# Shaping a minibinder against a FabA-like protein

A histidine in a loop rich in glycine and proline is the landmark of this site on a FabA-like protein from Rhodococcus. Beside it lie a helix and the edge of a sheet, and a 78-residue minibinder is modelled across all three. Every structure and change in binding described here is computed, not measured.

Target sequence: MSAATPVATAIVIRPDADGAFEGSMVVDPDDPIFAGHYPGFPIYPGVCLAEVAHRVALTALGRPDIRLAEIESSRFLYPIAPGDRLLISGKAIGMRCAVDIHVAHQPQPVRAARVRLSFRSEDE

Starting binder: MSELVKLNLAEIVDGRLVVYSVEVPADEVPRLTPESLRRLFGDGPDVRVRVLSVRAPDGSERRRVHVFDGKFLMELIV

In silico complex, binder last:
Amino acid sequence: MSAATPVATAIVIRPDADGAFEGSMVVDPDDPIFAGHYPGFPIYPGVCLAEVAHRVALTALGRPDIRLAEIESSRFLYPIAPGDRLLISGKAIGMRCAVDIHVAHQPQPVRAARVRLSFRSEDE
Amino acid sequence: MSELVKLNLAEIVDGRLVVYSVEVPADEVPRLTPESLRRLFGDGPDVRVRVLSVRAPDGSERRRVHVFDGKFLMELIV
């Protein structure tokens, strides 16, 4: 497959207070990305987590006509496997959004990624 | 002769995140140093490289390499 397919899994986000949000998604074990990443060692790519964060941030900011300006930081701290349930949380303030992603493991969720994004208005 | 290794990339293009993959020969992977990666992705002062250890199912230790510069993100496991 020469072109990557965008993350198609439904990402459920519930707003909270002061720009905070919580949400979840399940990593589709049949996602074609795993065939090439990596045979015998399936790991959900960090670049896909960046896209998850981007989509979550767009929903959380809720503004029309904004453009992604920068990936201010990204850290991928724990490997995510097919079928893992991701717990997503973060905060959107102004044109910036911080997204935290944990894997729902026992006995406690494990932090798997942190991504900070900034946006600008399409008018700029 | 060389096996191909998939590199996963994300890049900001026209305000949108574009996610794609490229394949490189496996024998080029040891040449992926912070300096060589800066040449591929530009000479900006914000290029950062992080390496984390990951245990593969066969018990071997692999390295997850993560490179970004604010507009670009690349990841591979070696």
């Amino acid at each position: 497959m020469s072109a990557a397919t965008p993350v198609a899994t439904a990402i459920v986000i519930r707003p909270d207070a002061d720009g905070a949000f919580e949400g979840s998604m399940v990593v589709d074990p049949d996602d074609p990305i795993f065939a090439g990443h990596y045979p015998g060692f399936p790991i959900y790519p960090g670049v896909c987590l960046a896209e998850v964060a981007h989509r979550v941030a767009l929903t959380a900011l809720g503004r029309p006509d904004i453009r992604l300006a920068e990936i201010e930081s990204s850290r991928f701290l724990y490997p995510i496997a097919p079928g893992d349930r991701l717990l997503i949380s973060g905060k959107a303030i102004g044109m910036r959004c911080a997204v935290d992603i944990h894997v729902a493991h026992q006995p406690q969720p494990v932090r798997a990624a942190r991504v900070r994004l900034s946006f600008r208005s399409e008018d700029e | 002769m060389s096996e191909l290794v998939k590199l996963n990339l994300a890049e900001i293009v026209d305000g949108r995140l574009v996610v794609y993959s490229v394949e490189v020969p496996a024998d080029e992977v040891p040449r992926l140093t912070p300096e060589s990666l800066r040449r591929l992705f530009g000479d900006g002062p914000d290029v950062r490289v992080r390496v984390l250890s990951v245990r593969a199912p066969d018990g071997s230790e692999r390295r997850r390499v993560h490179v970004f510069d604010g507009k670009f993100l690349m990841e591979l496991i070696v």

That histidine is the target's H37. Mutations are always in the binder, and each step is made on, and compared with, the running best.

## The histidine loop and the start of the helix

The predicted verdict on E75D, in the binder's fifth strand, is unchanged binding. The glutamate touches target P45 and hydrogen-bonds to the backbone of target G46. Aspartate keeps that bond and leans on G46 itself, so either acid seems able to do the job. The starting design remains the running best.

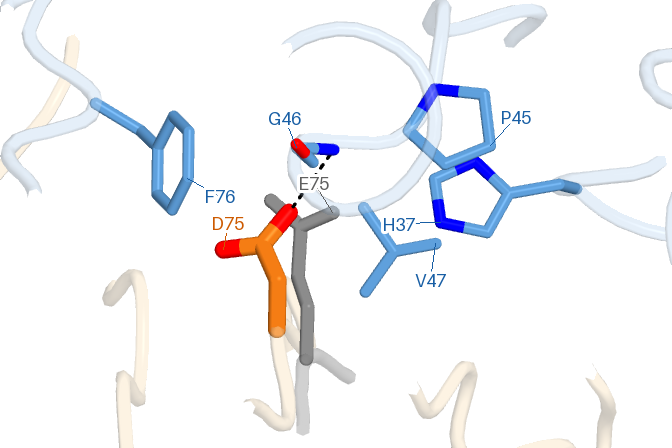
E75D near target P45 and G46, with the old side chain gray, the new one orange and target residues blue. Here and below, any dashes link polar atoms that lie close in one sampled model; the text follows the consensus of the predictions, so the two can differ.

Under N8Y, predicted affinity for the target goes up. In the first strand, asparagine hydrogen-bonds to target H37 and touches P45 and V47. Tyrosine lies against all three and also reaches target I33, hydrogen-bonding to its backbone. A ring with a polar tip plausibly suits this mostly nonpolar spot. Binder K6 also gains a backbone bond with target G36. N8Y is carried forward.

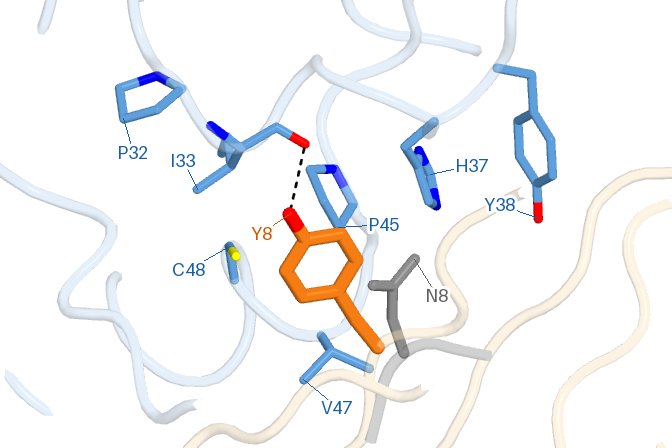
N8Y among target I33, H37, P45 and V47.

## The sheet edge and the helix face

Flagging I12V with H66Y: probably looser than the running best. In the first strand, valine keeps isoleucine's contact with target L68 and trades E70 for I71. In the fourth, tyrosine rests on target F76 as histidine does and adds a bond to its backbone. These contacts don't explain the decline, and neither mutation can be blamed individually. Both are dropped.

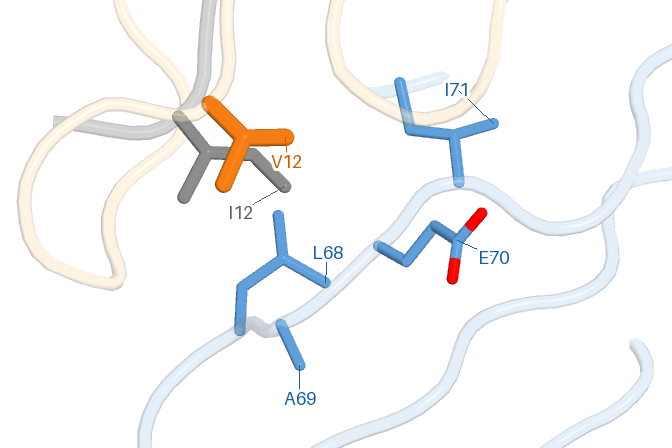
I12V beside target L68, E70 and I71.

With R16M, predicted binding is steady. This second-strand arginine only grazes target H54, and methionine finds no lasting partner, so there is apparently little to lose. The running best stands.

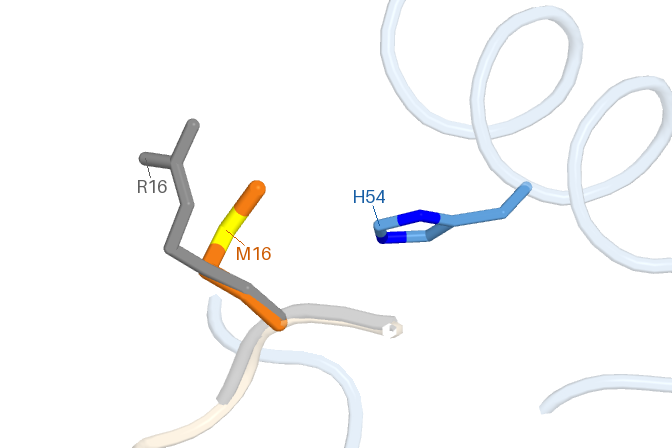
R16M near target H54.

The computed verdict on A10F is unchanged binding. The first-strand alanine hardly reaches target V47, whereas phenylalanine sits against V47, A50 and I71. Meanwhile binder L17 loses target H54, which may offset the added packing. Alanine stays.

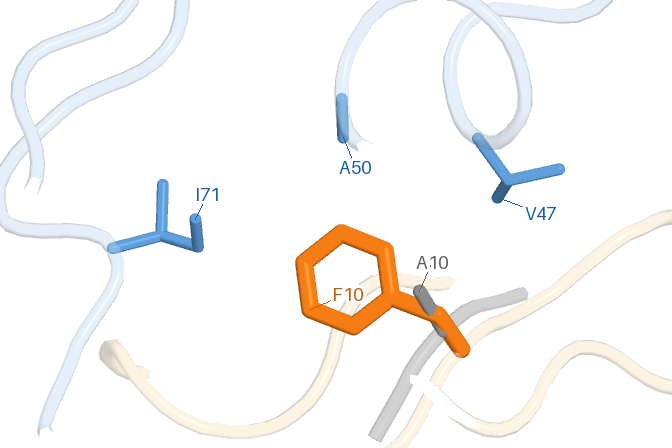
A10F facing target V47, A50 and I71.

Under V19P, modelled affinity goes down. The second-strand valine pairs its backbone with target A4 and rests its side chain on V47; proline holds neither contact. It has no amide hydrogen to donate and fits poorly in strands, a likely reason for the loss. Binder Y8 also gives up its bond to target I33 for one to G36. Valine is kept.

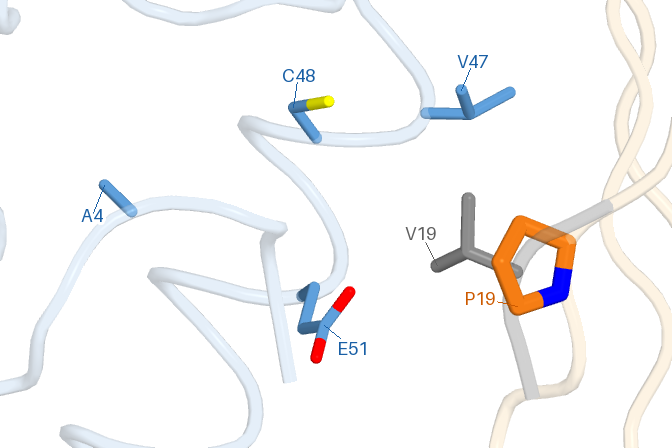
V19P near target A4 and V47.

## The aromatic patch and the strand beside it

Flagging L52M with R62L: probably indistinguishable from the running best. In the third strand, methionine keeps leucine's contact with target L77 and adds F76. In the fourth, leucine keeps arginine's contact with target F41 and adds Y38. The extra nonpolar contact brings no evident benefit, and neither mutation is retained.

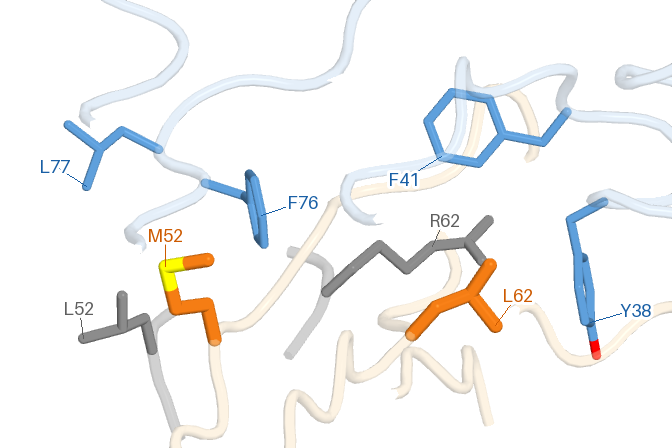
L52M and R62L with target Y38, F41, F76 and L77.

For L4Q with R50W, the binding forecast is steady. Position 4, in the first strand, has no lasting target contact either way. The third-strand R50 bonds to the backbone of target S74 and lies against target R75, a like charge. Tryptophan keeps the packing while removing both the bond and the repulsion, which may cancel out. The running best is unchanged.

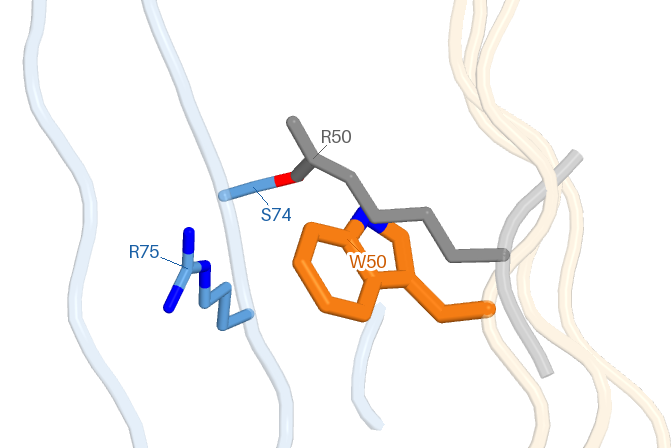
R50W next to target S74 and R75.

The predicted verdict on I12L with L73R is reduced binding. Leucine at 12 keeps target L68 but loses E70. The fifth-strand L73 sits on target V47 and F76; arginine abandons both, makes a backbone bond to target S74 and brings its charge near target R75. The binder shifts, and its G15 loses backbone pairing with target L68. Putting a charge in a nonpolar seat is the likelier culprit, though it isn't tested alone. Both mutations are discarded.

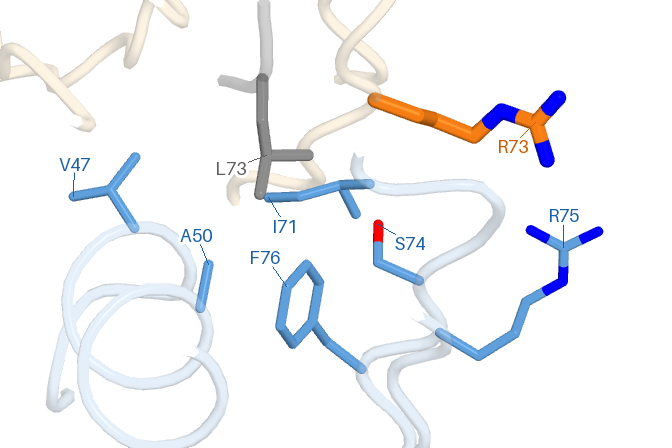
L73R amid target V47, S74, R75 and F76.

## The sheet edge and the loop's tyrosine

Under I12V with G70R, predicted affinity goes up. Valine again touches target L68 and I71, leaving target E70. In a binder loop, arginine preserves glycine's backbone pairing with target I71 and adds packing and a salt bridge with E70. That charge pairing is an attractive explanation, but valine may contribute by making room, and neither is tried alone. Both are carried forward.

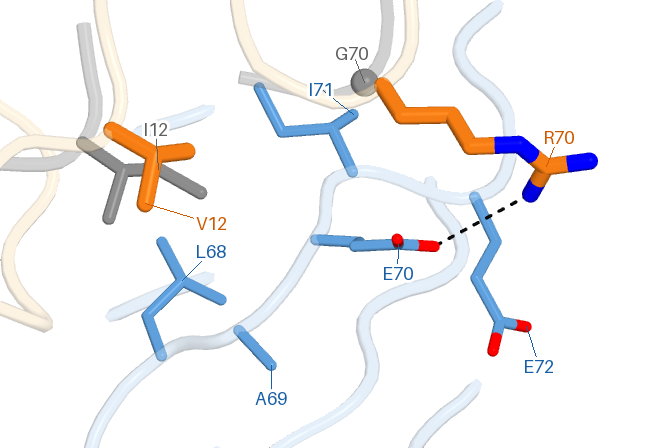
I12V and G70R along target L68, E70 and I71.

Flagging I77L: probably tighter than the running best. At this fifth-strand position, both residues lie against target Y38 and make a backbone hydrogen bond to it. Leucine lets go of target I43, which binder R64 picks up, and binder A10 settles onto target V47. Moving the side chain's branch outward may let the neighbors fit better, though the contacts give no clear cause. I77L joins the running best.

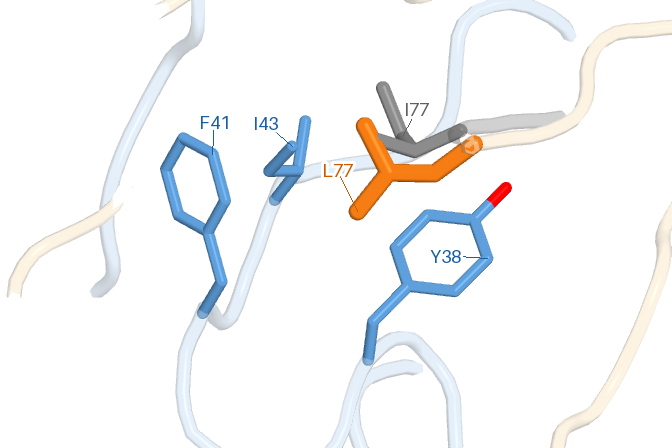
I77L near target Y38, F41 and I43.

## Outlying positions and the start of the helix

With D43L, computed binding worsens. Neither side chain in this binder loop has a lasting target contact, yet binder R50 loses its hold on target S74 and R75. The effect is presumably indirect, perhaps because aspartate suits the loop's shape better. Aspartate stays.

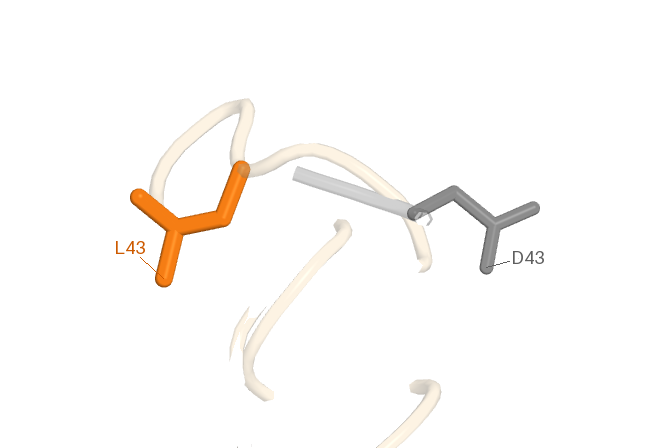
D43L, with the old binder laid onto the new pose and no target residue close enough to draw.

The predicted verdict on E11R with E75Y is sharply reduced binding. Position 11, in the first strand, engages the target with neither residue. At 75, the bond to target G46 disappears, and tyrosine instead touches target I43 and P79 and makes a backbone bond to Y38. Binder V12 also loses target I71. The new contacts apparently cannot compensate, and the pair is dropped.

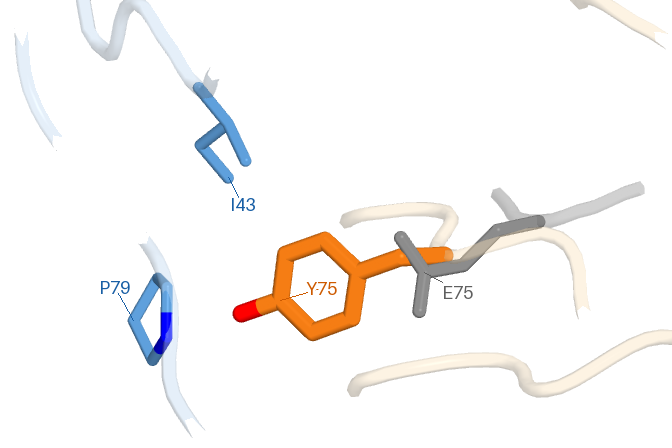
E75Y near target I43 and P79, with the old binder laid onto the new pose.

Under E75Y alone, predicted affinity falls steeply. The bond to target G46 is lost again, and the ring merely brushes target H37 and Y38. Binder V12 and L17 also lose target I71 and L68, respectively. This mutation is therefore enough for a large loss without E11R. Since aspartate is tolerated, the position seems to need a compact acid, which suits the free backbone amides typical of a helix start. Glutamate stays.

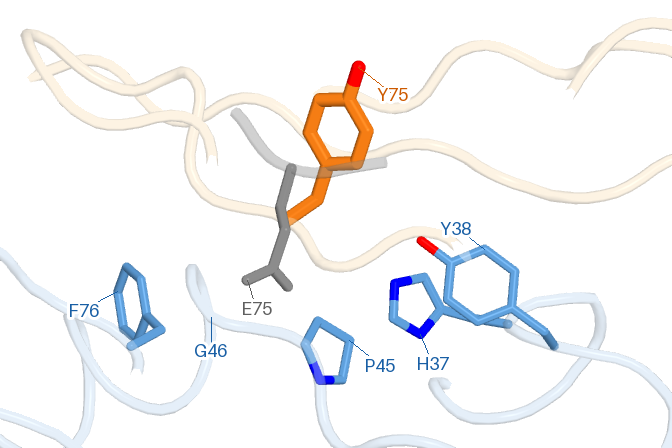
E75Y beside target H37, Y38 and G46.

Flagging D69W: probably far looser than the running best. The aspartate, at the end of the fourth strand, scarcely touches target I71, and tryptophan has no lasting contact. Binder R50 and H66 both lose their hydrogen bonds to target S74. Aspartate may support the adjoining turn, where binder R70 and K71 meet the target's sheet edge. It is left in place.

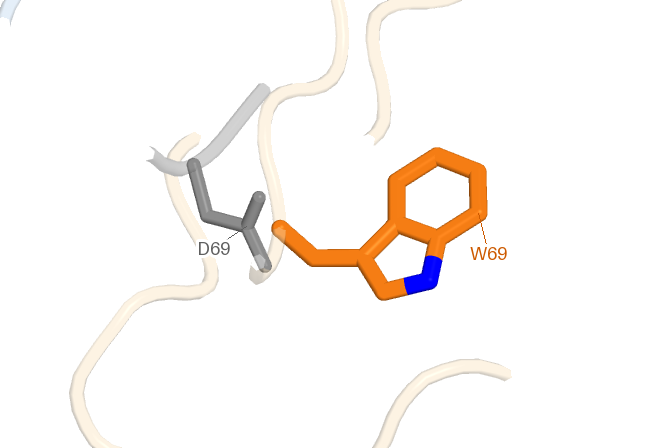
D69W, with no target residue close enough to draw.

For L4V, predicted binding is steady. Both side chains only skim target G36 and P39, so this first-strand position seems peripheral. Leucine is retained.

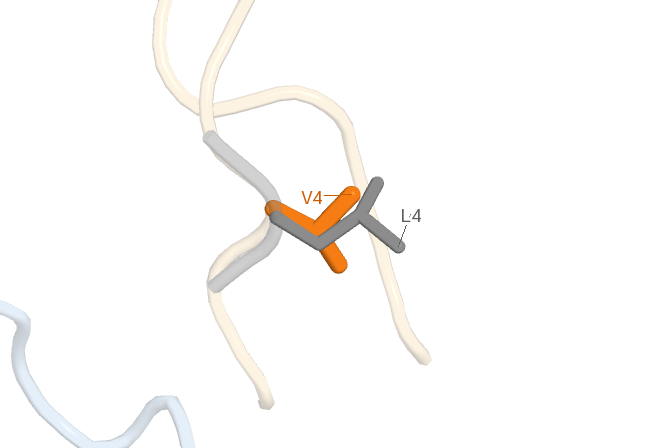
L4V, with no target residue near enough to be shown.

## What this target wants

The best design overall carries N8Y, I12V, G70R and I77L. It is predicted to bind far better than the start, with a confidently modelled interface.

Final binder: MSELVKLYLAEVVDGRLVVYSVEVPADEVPRLTPESLRRLFGDGPDVRVRVLSVRAPDGSERRRVHVFDRKFLMELLV

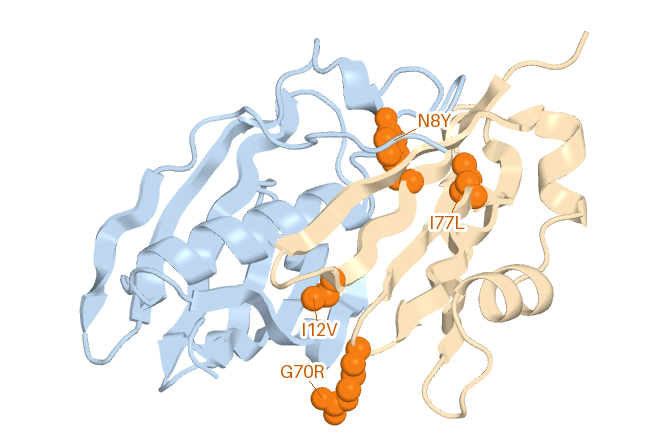
The final complex, with the target pale blue, the binder pale orange and the side chains that differ from the start as orange spheres.

Around the histidine loop, the predictions favor tyrosine at binder position 8, filling the space among target I33, H37, P45 and V47. They favor an acid at binder 75 for the backbone of target G46, and leucine over isoleucine at binder 77 against target Y38.

At the sheet edge, they favor valine at binder 12 together with arginine at binder 70, the latter paired with target E70. Backbone bonds from binder 15, 19 and 70 to target L68, A4 and I71 hold the modelled pose, while nonpolar binder V19 and L73 cover target V47.

The predictions argue against proline at binder 19, tyrosine at 75 and, less certainly, arginine at 73. They also discourage large nonpolar replacements for binder D43 and D69, although these residues have little or no target contact. Extra nonpolar contact from binder 10, 52 or 62 brings no predicted gain in the variants tried.